How do you get an antibody to hold a surface where greasy side chains, amides and acids sit side by side? Burying the greasy ones pays, but every polar group stripped of water needs a new partner. That was the problem posed by the strands and loops of our target, a bacterial DUF4279 domain-containing protein.

Here was the target: MDRGNHLDGKIEYLNTNLDLRSTDDLTALTQHFEQSGVDCLHVCQGSDGLWYATLETIDHETENRDRGGNYQEPEPNIAAFLNTIESLPKELYRVWQGCELREFNIGYDCGNEPWSFNQGLSNTLLSRIANVGVSLRWTLYPERCSETHAQQAN

And here was the starting antibody Fv: VH: QVQLVQSGAEVKKPGSSVKVSCKASGYTFGKYPISWVRQAPGQGLEYLGIILTVIGEANYNEKFKGRVTITADKSTSTAYMELSSLRSEDTAVYYCARHRFALGGFYRGMDVWGQGTMVTVSS VL: DVVMTQSPLSLPVTLGQPASISCRSSQSLEEFSGIIRLYWFQQRPGQSPRRLIYKASNLYSGVPDRFSGSGSGTDFTLKISRVEAEDVGVYYCMQSNFDPPTFGQGTKLEIK

Computed backbone of the complex, before any changes:
């Protein structure tokens, strides 16, 4: 009998998103990303007048299998982003460079096992990240009991 | 391989409640939010709300606030939708559907659907 | 709420002929996000909806290439270049640019 998708207590990689913020309109940049397999989840101009975007990679091979393009580790996921960023046309690379925030957000569903967890990024990947000017952020969801509270009646 | 399997049909009286389950398999449950959509006979589809399965927080269509409760149990990879104070116009097929998840709660299209659960409300 | 209006509501088609389904939104879907979050779903008789198209024109993997989507602003179209027997069912558009997501009323495609 197979165990469920998330074993109780085990940490699990969820995904990595790319977050952008800019004074420039990000629409053309995000449209280009989508043509290259980097899907734009959100792009808008906020009430502060700044443009915001959130993107994710799509693994086209797993999309056919209804897995939603899931990577199992941050390294290959970030590498997929970098392939597209490094190949941006000159005009769009200027828009990229003009962003005041360019950030990978690495997400985990945490648990209490193992008692230590190790995940690193290779020196080669870190060099590529630095070369295109992206910061790193982690979002860690703590373990919760099975009785999860949905917010009722706002 | 990816599946959402829902609980069976229900017949309910007005004023009662119904709780429909949606069991996920073939993927990591916490990586994908689950939304609920209903379809009244001869009518189109209507969105009820969504749960971020990773943290168990739900967001509801304003039309149904106060009557709908959406929950998730990660240990069984199962989402639930409960609709209270049932009326005859709540007669519908209720679907669960999986979404892609952005860190920070942004939602994206329904890529896998459950088979549906018929809920009939009659006196 | 954004109202999605489909036409026609019933579409009888001869096998092998093209079909075209229109979806119109009460508000422009590009106005606040720059990304068109318009989806098409197919619901075969007795089945749940299944995905066809995301972001107005992108086919999901596994969807036959006889399906195509187009449009912008308020006007969107789903086309089937050559209708096959398995295409019978109800087709829905959905927008998710504005909360809550809303669906068109559906177009029932039938073989003449």
């Amino acid at each position: 009998m197979d165990r469920g998708n998330h074993l109780d207590g085990k940490i699990e990689y969820l995904n990595t998103n790319l977050d952008l913020r800019s004074t420039d309109d990000l629409t053309a940049l995000t449209q280009h990303f989508e043509q290259s397999g980097v899907d734009c989840l959100h792009v808008c101009q906020g009430s502060d007048g700044l443009w915001y975007a959130t993107l994710e990679t799509i693994d086209h091979e797993t999309e056919n299998r209804d897995r939603g393009g899931n990577y199992q580790e941050p390294e290959p996921n970030i590498a997929a982003f970098l392939n597209t960023i490094e190949s941006l046309p000159k005009e769009l690379y200027r828009v990229w460079q003009g962003c005041e925030l360019r950030e990978f957000n690495i997400g985990y569903d945490c648990g209490n096992e193992p008692w230590s967890f190790n995940q690193g990024l290779s020196n080669t990947l870190l060099s590529r990240i630095a070369n295109v000017g992206v910061s790193l952020r982690w979002t860690l969801y703590p373990e919760r009991c099975s009785e999860t509270h949905a917010q009722q009646a706002n | 391989q990816v599946q959402l399997v829902q609980s069976g049909a229900e017949v309910k009286k007005p004023g009662s409640s119904v709780k429909v389950s949606c069991k996920a398999s073939g993927y990591t449950f916490g990586k994908y939010p689950i939304s609920w959509v209903r379809q009244a006979p001869g009518q189109g589809l209507e969105y009820l709300g969504i749960i971020l399965t990773v943290i168990g927080e739900a967001n509801y269509n304003e039309k149904f606030k106060g009557r709908v409760t959406i929950t998730a149990d990660k240990s069984t990879s199962t989402a639930y939708m409960e609709l209270s104070s049932l009326r005859s116009e709540d007669t519908a097929v209720y679907y669960c559907a999986r979404h892609r998840f952005a860190l920070g709660g942004f939602y994206r299209g329904m890529d896998v659907w459950g088979q549906g659960t018929m809920v009939t409300v009659s006196s | 709420d954004v109202v999605m209006t489909q036409s026609p509501l019933s579409l009888p088609v001869t096998l092998g002929q093209p079909a075209s389904i229109s979806c119109r939104s009460s508000q422009s879907l590009e106005e606040f996000s720059g990304i068109i979050r318009l989806y098409w779903f197919q619901q075969r008789p007795g089945q749940s909806p299944r995905r066809l198209i995301y972001k107005a024109s992108n086919l999901y993997s596994g969807v036959p290439d006889r399906f195509s989507g187009s449009g912008s602003g308020t006007d969107f179209t789903l086309k089937i270049s050559r209708v096959e027997a398995e295409d019978v069912g109800v087709y829905y558009c959905m927008q998710s640019n504005f909360d809550p997501p809303t669906f068109g009323q559906g177009t029932k495609l039938e073989i003449k």

Nothing was measured in a lab: the structures and outcomes were all computed. Numbering runs sequentially along each chain, without an antibody scheme. Each mutant was built on the best design so far, which I'll call the parent sequence.

## Mutant 1

The variant with heavy-chain L103R and light-chain R37Y was predicted to be less able to bind the target. It added a charge to CDR-H3 and removed one from CDR-L1. Neither it nor the start could be placed reliably on the target, so contacts offered no explanation. The parent sequence stayed.

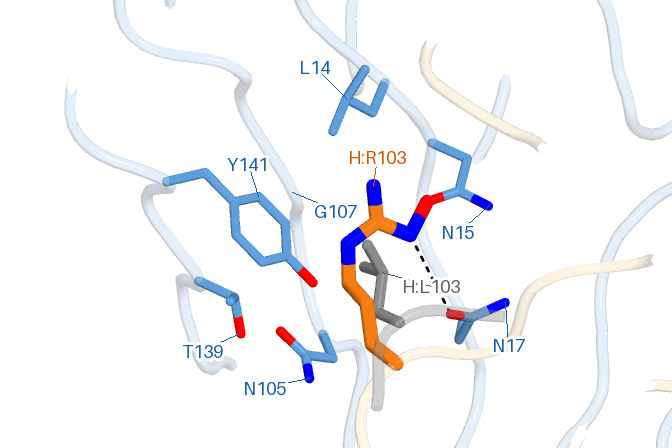
Heavy-chain L103R is shown with the old side chain gray, the new one orange, and target residues including N17, N105 and Y141 blue. Throughout, dashed lines are the polar contacts of just the one model drawn; the discussion ignores those that don't recur across predictions.

## Mutant 2

For heavy-chain E57R/R100F, the call was that predicted binding went down. A charge was reversed in CDR-H2, and another gave way to a ring in CDR-H3. Again there was no trustworthy pose to interpret, and both mutations were dropped.

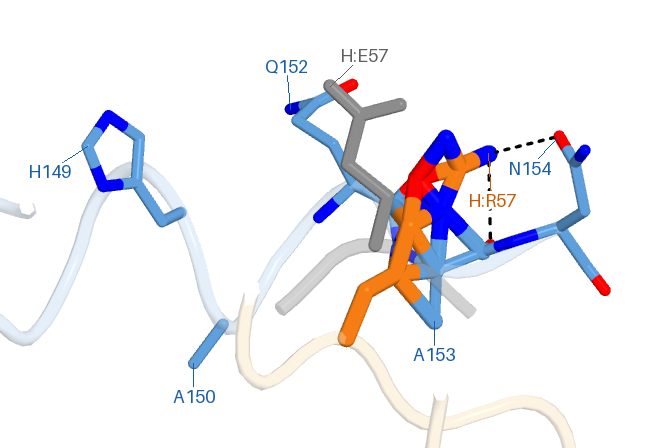
Heavy-chain E57R is shown with target H149, Q152 and N154.

## Mutant 3

With light-chain S33N/R37F, binding was expected to increase over the parent sequence. A credible pose now appeared, with light-chain N33 resting against target W51 and light-chain F37 grazing target L41. An uncharged ring may have suited that leucine better than arginine did, but neither mutation was tested alone. Both were carried forward.

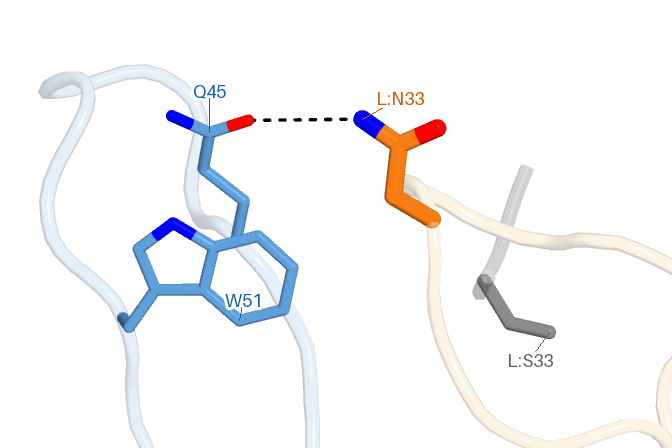
Light-chain S33N is shown with target Q45 and W51, the old binder laid onto the new pose.

## Mutant 4

Once heavy-chain F101L and light-chain N33I were introduced, the modelled binding became neither appreciably tighter nor weaker. Heavy-chain 101 made only glancing contacts before and after, while light-chain 33 left target W51. The pose moved, and heavy-chain A102 lost its packing against target L41. Why these losses cost so little was unclear. Neither mutation was kept.

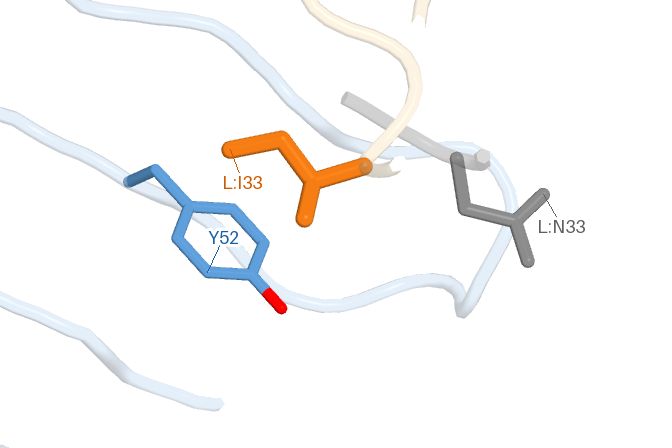
Light-chain N33I is shown with target Y52, the old binder laid onto the new pose.

## Mutant 5

Heavy-chain L103Y with light-chain Y60F was expected to weaken the complex. The leucine had lain against target N17, N105 and G107, its backbone hydrogen-bonded to N17 and Y141, whereas light-chain Y60 had no lasting contact. The mutant lacked a reliable pose, perhaps because tyrosine fitted the leucine's place poorly, and it was set aside.

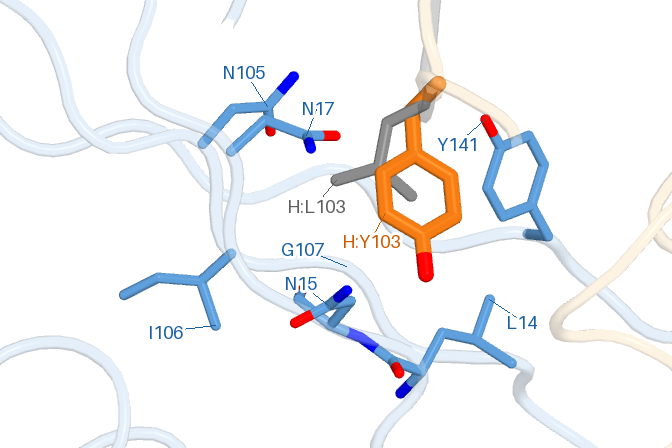
Heavy-chain L103Y is shown with target N17, N105, G107 and Y141.

## Mutant 6

The binder with heavy-chain A102S and light-chain F32L roughly matched the parent sequence in predicted binding. The alanine had packed against target L41; the more polar serine only brushed N17, L41 and T54. Light-chain 32 skimmed target Q45 either way, suggesting its ring mattered little. The parent sequence stood.

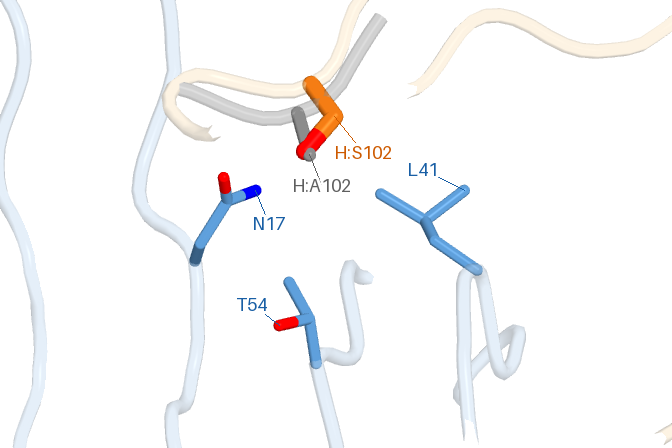
Heavy-chain A102S is shown with target N17, L41 and T54.

## Mutant 7

The variant with heavy-chain F106P and light-chain F32L was predicted to be about as able to bind as the parent sequence. Although the pose shifted, proline preserved phenylalanine's packing against target H42, so a smaller nonpolar ring apparently sufficed. Light-chain 32 lost its faint contact. Neither mutation was retained.

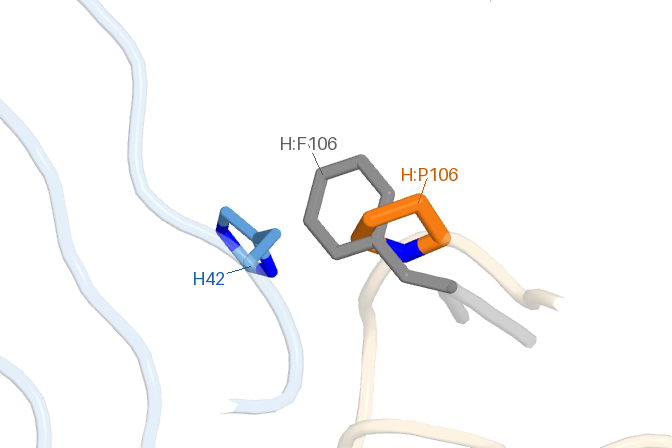
Heavy-chain F106P is shown with target H42.

## Mutant 8

For heavy-chain T53V/R100W, the computed call was that binding fell. Heavy-chain T53 had made no consistent contact, but R100 had formed salt bridges with target D39 and E56. Tryptophan cannot supply that charge, which may explain why no dependable pose remained. The pair was discarded.

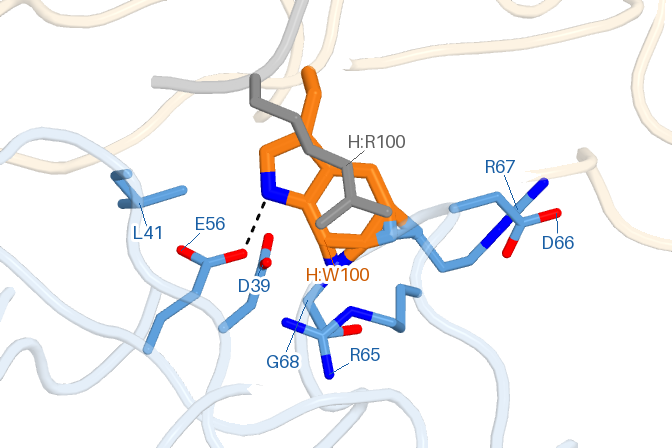
Heavy-chain R100W is shown with target D39, L41 and E56.

## Mutant 9

With heavy-chain T28S and light-chain G34L, binding was expected to increase greatly over the parent sequence. The glycine had hardly reached target V43. The leucine made a backbone-to-backbone hydrogen bond with it and leaned on target W51, plausibly bracing CDR-L1 against the strand. Meanwhile, heavy-chain 28 went from packing against target E12 to hydrogen-bonding with it.

The pose shifted too: heavy-chain K31 gained a hydrogen bond to the backbone of target Y13, and heavy-chain Y32 one to target N70, while heavy-chain R100 lost its bridge to target D39. The credit could not be divided, and both mutations joined the parent sequence.

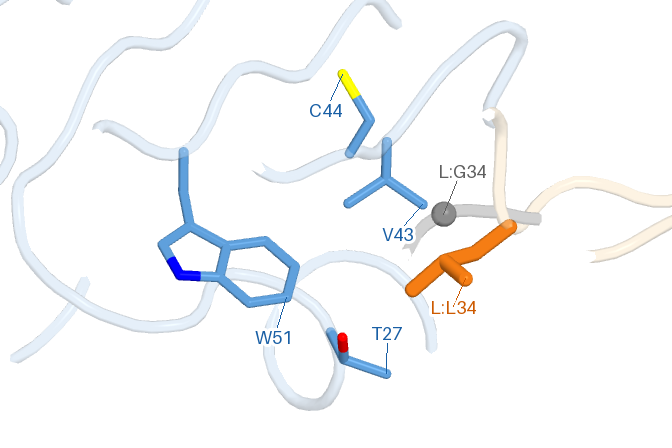
Light-chain G34L is shown with target T27, V43, C44 and W51.

## Mutant 10

Once heavy-chain F106D and light-chain F37L were introduced, the antibody became a far weaker binder in the prediction. Both rings had covered target L41, and the heavy-chain ring also met target H42 and T54. Now no convincing pose survived. Burying a carboxylate near target D39 and E56 was a likely penalty, though shrinking the other side chain could also have hurt. Both were rejected.

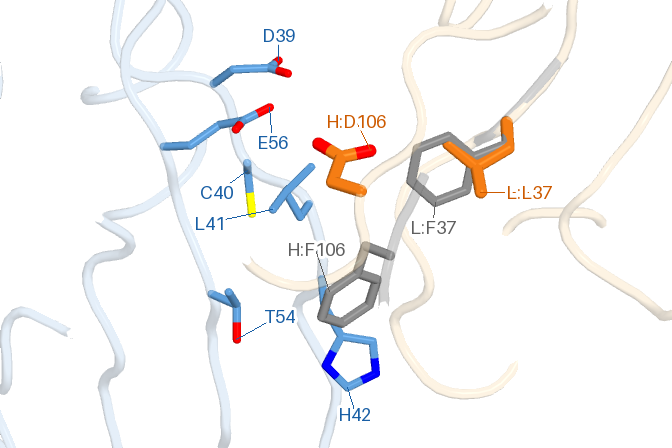
Heavy-chain F106D and light-chain F37L are shown with target L41, H42 and T54, the variant laid onto the earlier pose.

## Mutant 11

Light-chain F32Y/L34M was expected to weaken the complex. Yet methionine kept leucine's contacts with target V43 and W51, and light-chain 32 remained peripheral. The cost may have come from a shifted pose, in which heavy-chain R108 lost its salt bridge to target E56, although other bonds formed. The parent sequence was unchanged.

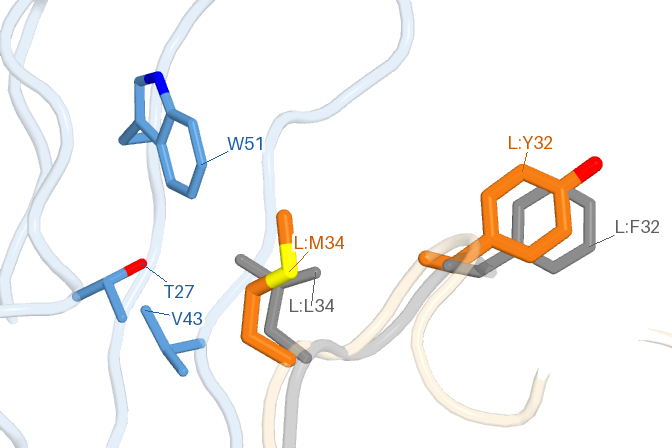
Light-chain F32Y/L34M is shown with target T27, V43 and W51.

## Mutant 12

The binder with heavy-chain F101L/L103Y was predicted to underperform the parent sequence. Tyrosine gained a hydrogen bond to target N105 but lost leucine's packing against target L14 and its backbone bond to N17. Heavy-chain 101 stayed marginal, and F101L had been tolerated in an earlier pairing, so suspicion fell on the tyrosine. Neither went forward.

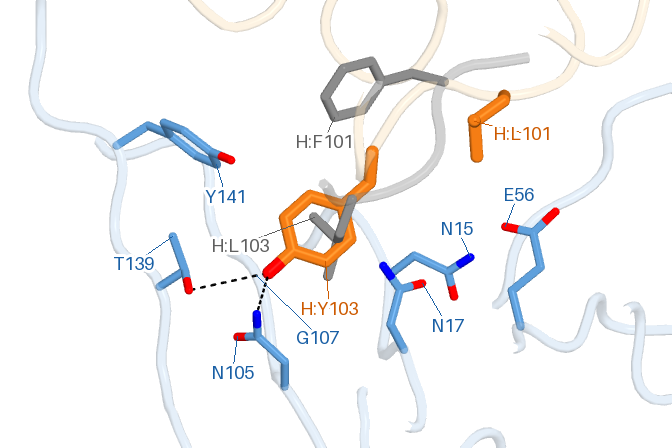
Heavy-chain F101L/L103Y is shown with target N17, E56, N105 and Y141.

## Mutant 13

The heavy-chain L52I/G56R variant was predicted to be better able to bind the target. Where glycine had only brushed target R144, arginine reached from CDR-H2 to form a salt bridge with target D8. That bridge was the likelier cause, since heavy-chain 52 had no persistent contact in either form, though an indirect effect remained possible. Light-chain R51 lost its bridge to target D66, but both mutations were kept.

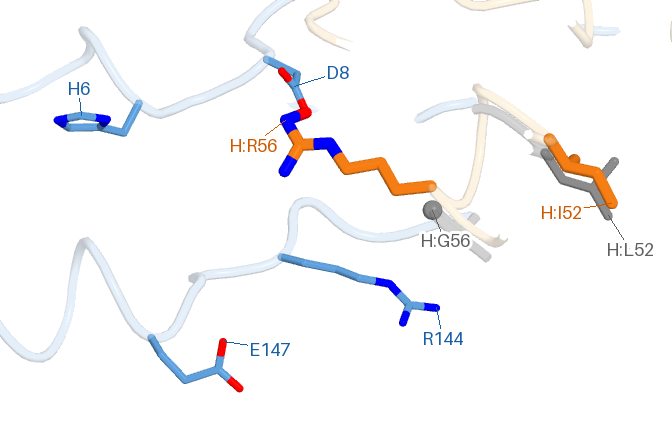
Heavy-chain L52I/G56R is shown with target H6, D8, R144 and E147.

## Mutant 14

For light-chain F32Q/Y60D, the call was that predicted binding stayed about flat. Glutamine grazed target H42 and C44 where phenylalanine had grazed V43 and C44, and light-chain 60 still made no regular contact. Both positions probably tolerated polarity because they lay outside the main interface. The parent sequence remained.

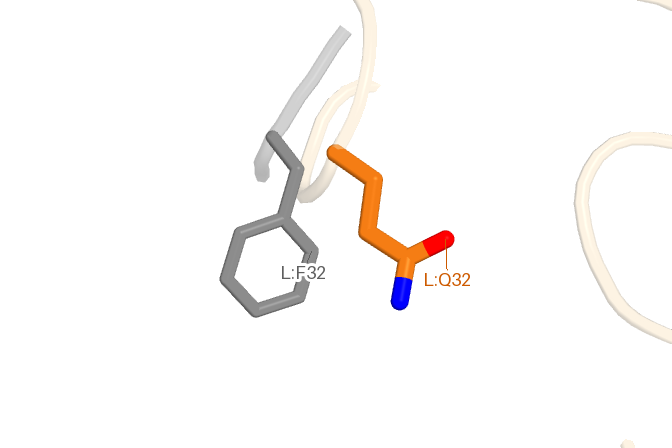
Light-chain F32Q is shown with no target residue near enough to draw.

## What the predictions favored

The best design combined heavy-chain T28S/L52I/G56R with light-chain S33N/G34L/R37F. Its predicted binding was far better than the start's, though confidence in its interface was only moderate.

Here was its sequence: VH: QVQLVQSGAEVKKPGSSVKVSCKASGYSFGKYPISWVRQAPGQGLEYLGIIITVIREANYNEKFKGRVTITADKSTSTAYMELSSLRSEDTAVYYCARHRFALGGFYRGMDVWGQGTMVTVSS VL: DVVMTQSPLSLPVTLGQPASISCRSSQSLEEFNLIIFLYWFQQRPGQSPRRLIYKASNLYSGVPDRFSGSGSGTDFTLKISRVEAEDVGVYYCMQSNFDPPTFGQGTKLEIK

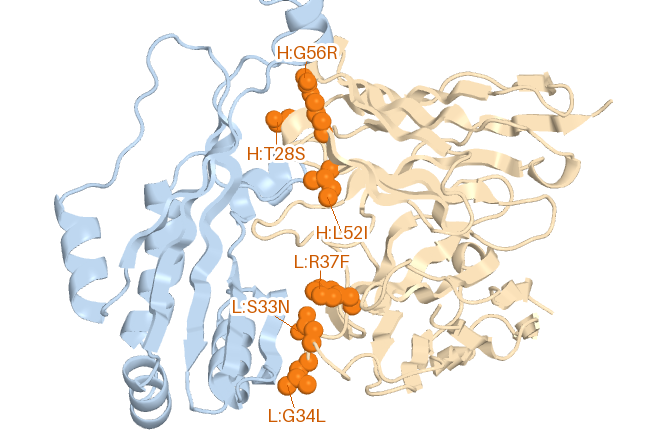
The final complex is shown with the target pale blue, the binder pale orange, and side chains differing from the start as orange spheres.

So what did this target want? Remembering that mutations always came in pairs, I'd begin with nonpolar cover for its strands. The predictions favored heavy-chain L103 against target L14, N17 and Y141, and heavy-chain F106 with light-chain I35 and F37 around target L41. Light-chain N33 and L34 hydrogen-bonded to the target's backbone, with the leucine also covering target W51.

Around that core, they favored partners for the target's acids: heavy-chain S28 and K31 for E12, heavy-chain R56 for D8, heavy-chain R108 for D39 and E56, and light-chain K55 for E34 and D39.

They disfavored pairs that put arginine or tyrosine at heavy-chain 103, an aromatic ring at heavy-chain 100, an acid at heavy-chain 106, or methionine at light-chain 34. Light-chain 32 and 60 appeared to offer little to gain.